The binder covers a surface of a Saccharopolyspora DUF4262 domain-containing protein that comprises an exposed strand, its flanking loops and a neighbouring helical patch. The 76-residue minibinder pairs its first strand with that target strand and lays its helix across the patch.

Target sequence: MVNTAEQHGAAVMHVAGDDNGPAYAFSVGAWRRFGKPEVVVIGLPQDVAHSVVNTYVQRSGQGERFQPGTLYGGFLQGCPVTFEKVALQHYPEYLGSAFLVYNGPDFPAVQLIASSPDEAKFPWDPDAPGGFREYQPVLTDSGTPESWTPGVDGP

Starting binder: FSPSIPIRVDRSRLRAKVIVYDDETGDPVREKRIVRRLIAPRAQRRRAIAELGGEILLEALREGAEEIARRRRRRR

Co-folded model of the target and the binder:
């Protein structure tokens, strides 16, 4: 069965880093097309972020669901990632470009959070590499994971 | 088609590149550069960037839809 409404993939927006914050990228279209959250990635080089977001969109389009606090591979070679819900307070600054497409903030979004290359440390780990929290902020209300308890039922 | 829109801000200017990728090959097939004036207080810069980015994105999606319609007419 051919569906002519499926001519458009999700868009990928990239915003370069500056004095006020790290570089980030996000999808616009995963929700409309597949009923899956949009994804935000922070602190990755543009070509890497492009590949990660596209992989998320492809796997989401195939029906895969990504649970916050679960580790996933296949996005970054050798580096597991996890997901966390993006709190609404962060939508205007990180996802505001999607507001014209969705007529406001009424769409779900998750952050794909990368671990460090060598030790698979996440920004909230006590021994995470220096500066890791600053270049990959967690977009919750608290700035730390809220969908699980680190070290108990997730990383 | 899938647009990719890198955005960079240089003082009072927002510079965007609209790159359209072929969904089958993953290759870039079109590129368009856009410059907009960014007029915002320092505290509001990220929101202003997001708003201009949304305008650019919506235009890119509209242009892509028009191109698909033109291609369908030419394939008759």
């Amino acid at each position: 069965m051919v569906n002519t409404a499926e001519q458009h993939g999700a868009a990928v927006m990239h915003v370069a880093g500056d004095d006020n914050g790290p570089a980030y990228a996000f999808s616009v279209g995963a929700w409309r097309r597949f009923g899956k959250p949009e994804v935000v990635v922070i602190g990755l080089p543009q070509d890497v972020a492009h590949s990660v977001v596209n992989t998320y969109v492809q796997r989401s389009g195939q029906g895969e669901r990504f649970q916050p606090g679960t580790l996933y591979g296949g996005f970054l070679q050798g580096c597991p990632v996890t997901f966390e819900k993006v709190a609404l307070q962060h939508y205007p600054e990180y996802l505001g470009s999607a507001f014209l497409v969705y007529n406001g903030p009424d769409f779900p979004a998750v952050q794909l959070i990368a671990s460090s290359p060598d030790e698979a440390k996440f920004p909230w780990d006590p021994d995470a590499p220096g500066g890791f929290r600053e270049y990959q902020p967690v977009l919750t209300d608290s700035g730390t994971p809220e969908s699980w308890t680190p070290g108990v039922d997730g990383p | 088609f899938s647009p990719s829109i890198p955005i960079r801000v240089d003082r009072s200017r927002l510079r965007a590149k609209v790159i359209v990728y072929d969904d089958e090959t993953g290759d870039p097939v079109r590129e368009k550069r856009i410059v907009r004036r960014l007029i915002a207080p320092r505290a509001q810069r990220r929101r202003a960037i997001a708003e201009l980015g949304g305008e650019i994105l919506l235009e890119a999606l509209r242009e892509g839809a028009e191109e698909i319609a033109r291609r369908r007419r030419r394939r008759r």

All structures and binding effects described here are computed predictions, not measurements. Each mutant is built on and compared with the baseline, the best design so far. Residues belong to the binder unless marked as the target's.

Strand residue P3 rests on target A11 and shares a backbone hydrogen bond with target V12, while helix residue L57 nestles against target M13, V28 and V101. After P3->K and L57->P, does the binder bind more or less avidly?

Result: Less avidly, the prediction suggests. The pose shifts, K3 finds no lasting contact, and P57 meets target S97 instead. Proline probably disturbs the helix, though either substitution could be responsible.

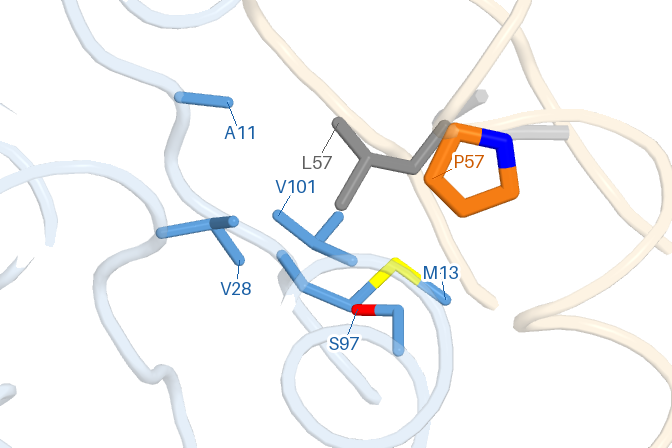
L57->P beside target M13, V28, S97 and V101, with the old side chain gray, the new one orange and target residues blue. In every panel, a dashed line is a polar contact in that particular model; the text follows the consensus of the predictions, so the two can differ.

In the helix, G53 grazes target M13 and S97, and R72 has no stable contact. Is the G53->K, R72->V mutant a tighter or a looser binder than the baseline?

Result: Much looser, as modelled. No reliable pose emerges. Lysine may not fit where glycine approaches the target, but its effect is not isolated.

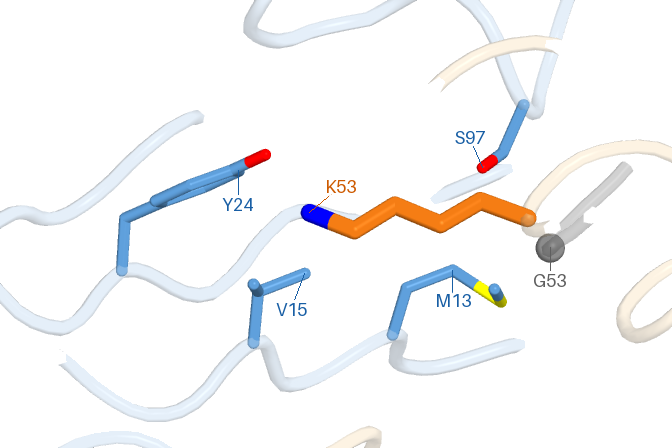
G53->K, laid onto the baseline pose, near target M13, V15, Y24 and S97.

Y21, in the second strand, leans on target H50, and helix residue R45 brushes target D18 and N20. Is Y21->F with R45->E deleterious to binding?

Result: Yes, strongly so in the prediction. The binder cannot be placed with confidence. Glutamate may repel target D18, and the lost tyrosine hydroxyl could also matter.

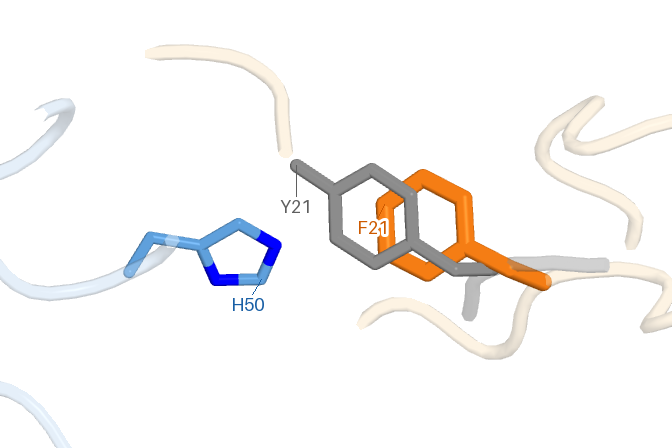
Y21->F beside target H50.

Helix residues G64 and A65 have no steady hold on the target. In the model, do G64->I and A65->L tighten or loosen the complex?

Result: They greatly loosen the modelled complex. Neither new residue engages the target. S2 gains hydrogen bonds to target N54, but F1 loses target H8 and G9, and P3 loses target A11, suggesting that the added bulk acts indirectly.

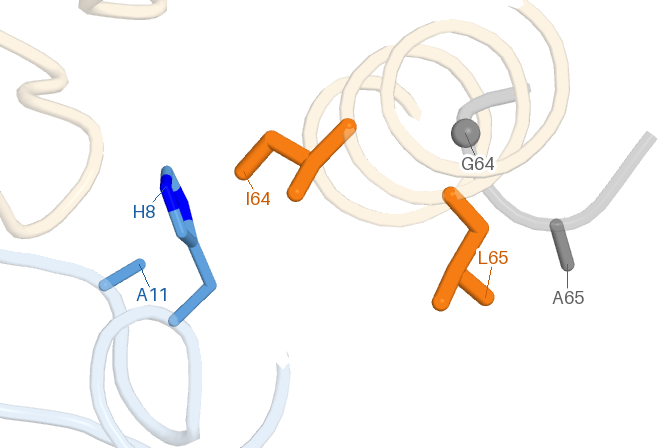
G64->I and A65->L, with target H8 and A11.

Along the helix, L58 touches target L100 and I68 touches target Q7. After L58->I and I68->Y, is binding more or less avid?

Result: Far less avid, by prediction. The binder sits differently, with I58 against target L100 and V101, and Y68 against target H8. These contacts do not explain the loss.

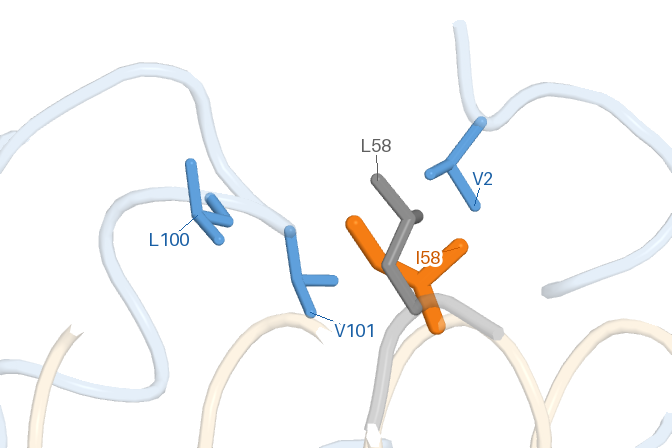
L58->I near target L100 and V101.

Strand residue P6 lies against target H14 and Q46. Is the P6->H mutant a tighter or a looser binder than the baseline?

Result: Much looser, as computed. No dependable pose remains. Histidine apparently suits this spot poorly, for reasons the contacts do not reveal.

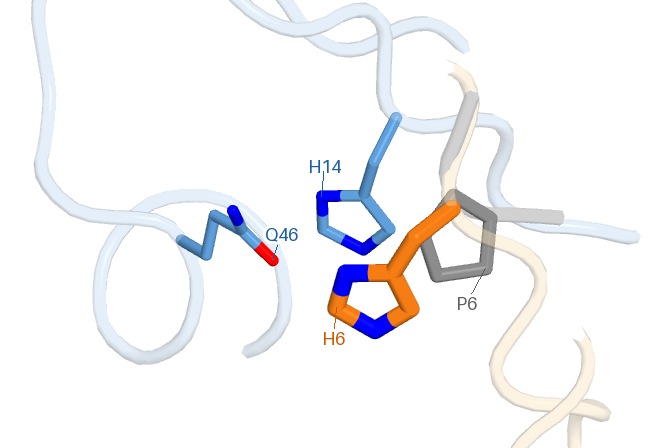
P6->H beside target H14 and Q46.

Helix residue A50 touches target G96 and hydrogen-bonds through its backbone to target S97, while L58 rests on target L100. Is A50->G with L58->Q deleterious?

Result: No, it is predicted to be advantageous, and both substitutions enter the baseline. G50 gives up target G96 but keeps the bonds to target S97. Q58 still touches target L100 and adds a hydrogen bond to its backbone. That bond, or a closer helix approach allowed by glycine, may account for the gain.

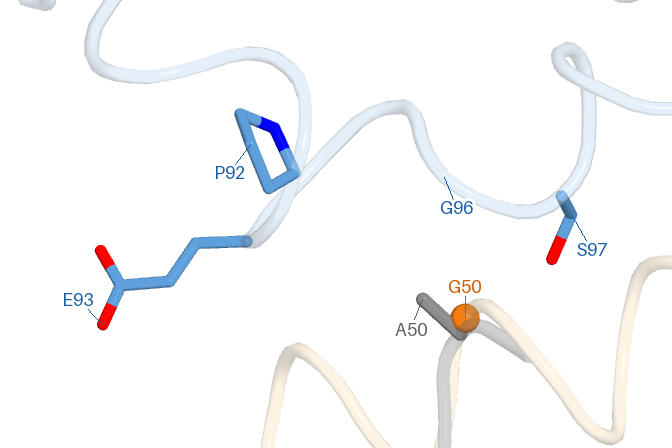
A50->G near target P92, E93, G96 and S97.

In this baseline's helix, R45 forms a salt bridge with target D18, and L61 contacts target H8. Do R45->M and L61->K tighten or loosen the complex?

Result: They loosen it greatly in the model. The pose becomes uncertain. Methionine cannot form the salt bridge, and lysine puts charge at a packing position, so either could contribute.

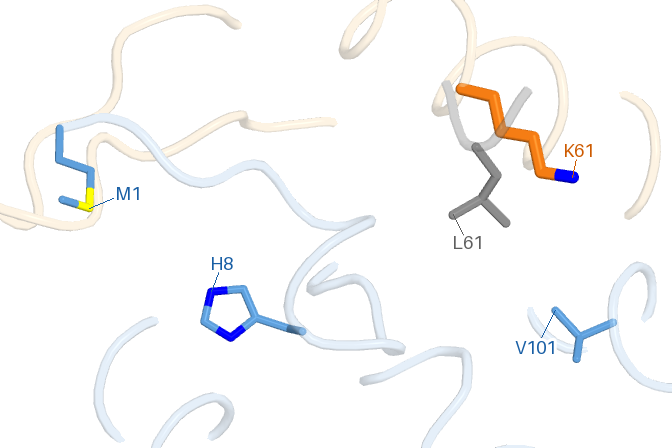
L61->K near target M1, H8 and V101.

P3 still sits on target A11 and pairs with the backbone of target V12. After P3->I, does the binder bind more or less avidly?

Result: More avidly, the model suggests, and I3 joins the baseline. It keeps both contacts and adds a backbone hydrogen bond with target A10. F1 shifts its backbone pairing to target A10 too, and L61 meets target G9. Unlike proline, isoleucine has a backbone NH, which probably helps extend the strand pairing.

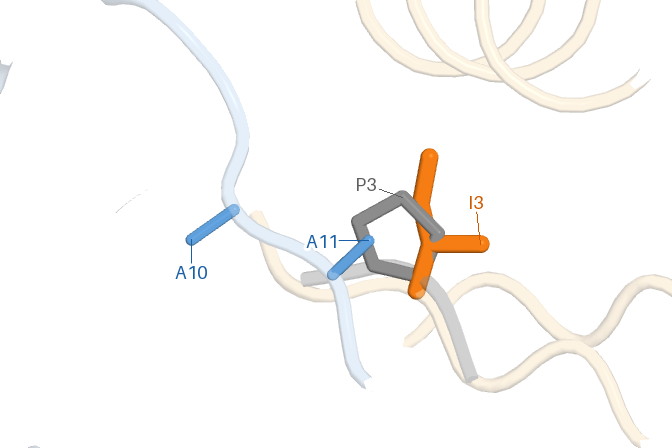
P3->I beside target A10 and A11.

Loop residue R42 touches and hydrogen-bonds to target N20. Is the R42->K mutant a tighter or a looser binder?

Result: Neither; predicted affinity roughly matches the baseline, which keeps R42. Lysine retains the packing without the hydrogen bond, so that bond seems to contribute little.

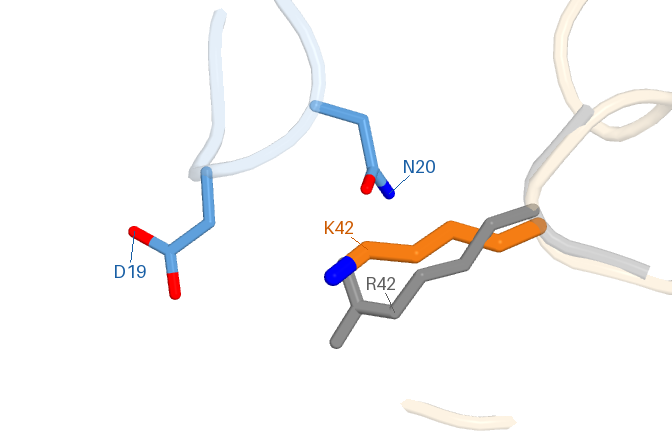
R42->K beside target D19 and N20.

In the helix, E55 only skims target L100, and A69 makes no lasting contact. Is E55->Q with A69->G deleterious?

Result: No, it is about neutral in the prediction, and neither is kept. Their contacts are unchanged, as might be expected of peripheral positions.

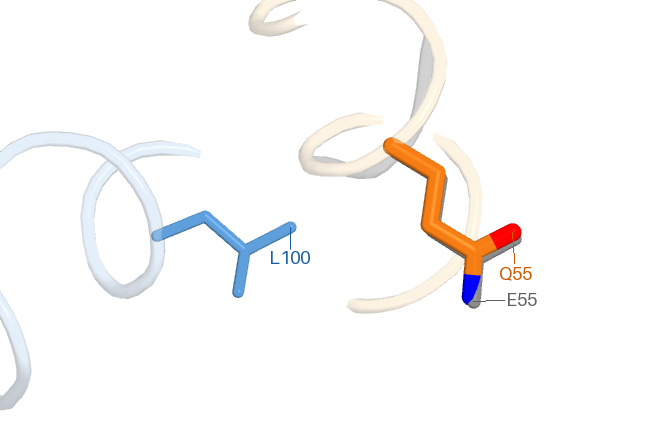
E55->Q near target L100.

F1, in the terminal loop, lies on target G9, and its backbone hydrogen-bonds to target A10 and R33. Does F1->M tighten or loosen the complex?

Result: It loosens the modelled complex sharply. M1 pairs with the backbone of target G9 instead. Although S4 gains a hydrogen bond to target H14, I3 loses its bond with target A10, I7 leaves target V15, and the R45 salt bridge breaks. The aromatic ring may help position the whole strand.

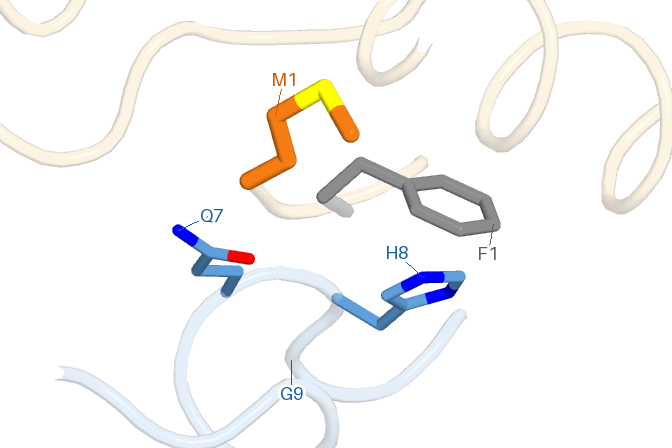
F1->M beside target Q7, H8 and G9.

I3 pairs with target A10 and V12 and touches target A11, while G53 lightly contacts target M13 and S97. After I3->L and G53->A, is binding more or less avid?

Result: Less avid, as predicted. Both positions keep their contacts, but F1 loses its bond with target A10, P6 leaves target H14, and R46 leaves target Y24. Leucine's weaker strand preference or crowding by alanine's methyl group could be the cause.

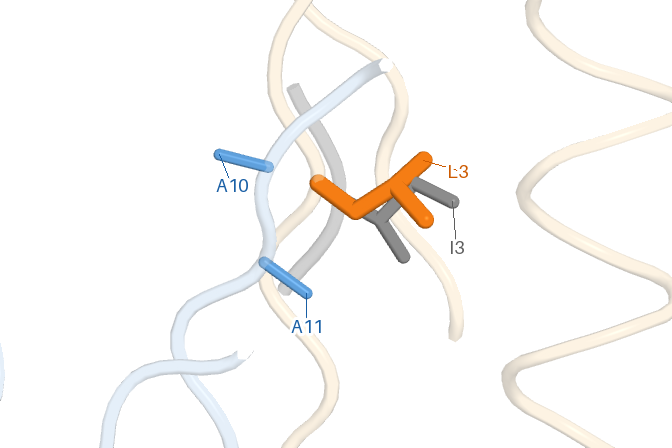
I3->L beside target A10 and A11.

L57 occupies the hydrophobic patch of target M13, V28 and V101, whereas A69 has no regular partner. Is the L57->Y, A69->Y mutant a tighter or a looser binder?

Result: Far looser, as computed. Y57 trades target M13 for target A11 and hydrogen-bonds to target R32, while Y69 stays unengaged. F1 slips back to its starting contacts, and P6 loses target Q46. Tyrosine may be too large for the patch, though Y69 cannot be excluded as a cause.

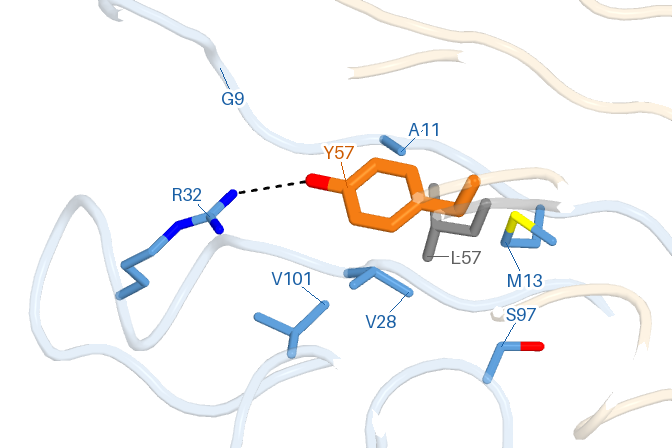
L57->Y among target A11, M13, V28, R32 and V101.

Strand residue I7 pairs with target H14 and A16 and rests on target V15. R45 forms its salt bridge with target D18 and touches target N20. Is I7->T with R45->M deleterious?

Result: Yes, severely, according to the model. T7 keeps the pairing and adds a hydrogen bond to the backbone of target H14, but leaves target V15. M45 disengages, and Q58 loses its packing against target L100. Every mutant replacing R45 fares badly, which implicates the salt bridge, although each carries a second substitution.

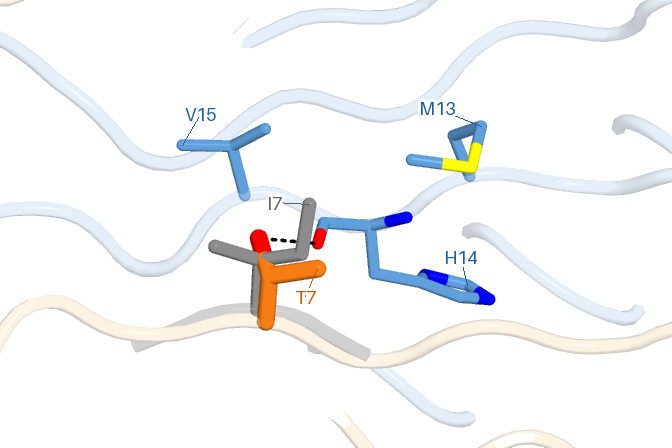
I7->T beside target M13, H14 and V15.

In the first strand, S4 grazes target V12, H14 and H50, and P6 contacts target H14 and Q46. Do S4->D and P6->Y tighten or loosen the complex?

Result: They tighten the modelled complex, and both are kept. D4 only brushes target V12 and H50, while Y6 retains proline's partners. Since histidine fared poorly here in an earlier baseline, simply removing proline is an unlikely explanation. Tyrosine's larger ring may pack better, or aspartate may suit the nearby target histidines.

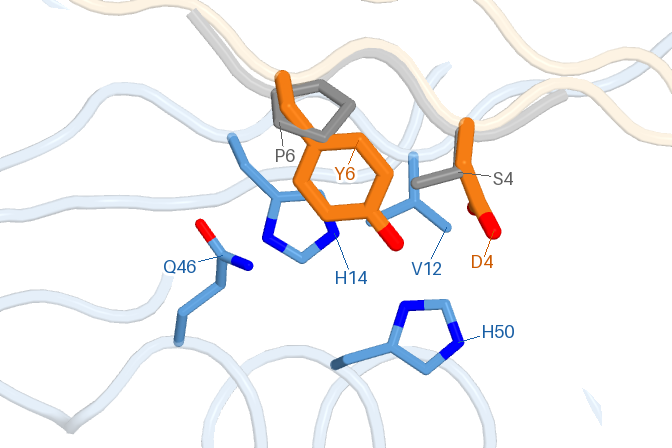
S4->D and P6->Y near target V12, H14, Q46 and H50.

The best design overall carries P3->I, S4->D, P6->Y, A50->G and L58->Q. It is predicted to bind far better than the start, with a confidently modelled interface.

Final binder: FSIDIYIRVDRSRLRAKVIVYDDETGDPVREKRIVRRLIAPRAQRRRAIGELGGEILQEALREGAEEIARRRRRRR

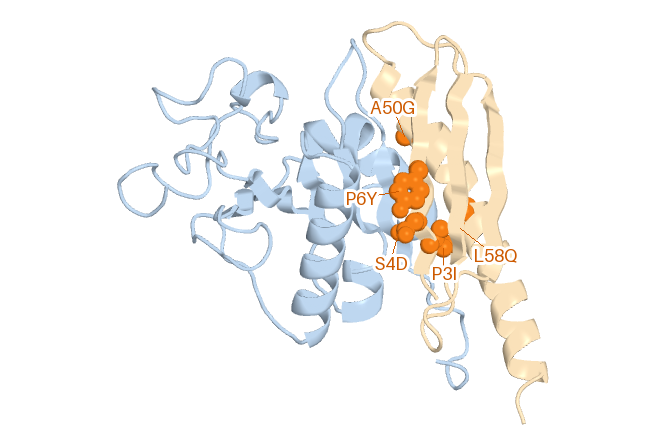
The whole final complex, with the target pale blue, the binder pale orange and side chains that differ from the start as orange spheres.

The predictions favor a binder whose backbone pairs along target A10 to A16, with isoleucines at positions 3, 5 and 7 covering target A11, M13 and V15. They favor phenylalanine at position 1, and Y6 against target H14 and Q46 in combination with D4. On the helix, they favor leucine at 57 for the hydrophobic patch, arginine at 45 for target D18, glycines at 50, 53 and 54 near target S97, and glutamine at 58 beside target L100. Positions 42, 55 and 69 tolerate the modest changes tried.

The clearest things to avoid are methionine at 1 and histidine at 6. With less certainty, because the substitutions come in pairs, the predictions also disfavor proline or tyrosine at 57, replacing R45, larger residues at 53, 64 and 65, and polar or charged side chains at the packing positions 7 and 61.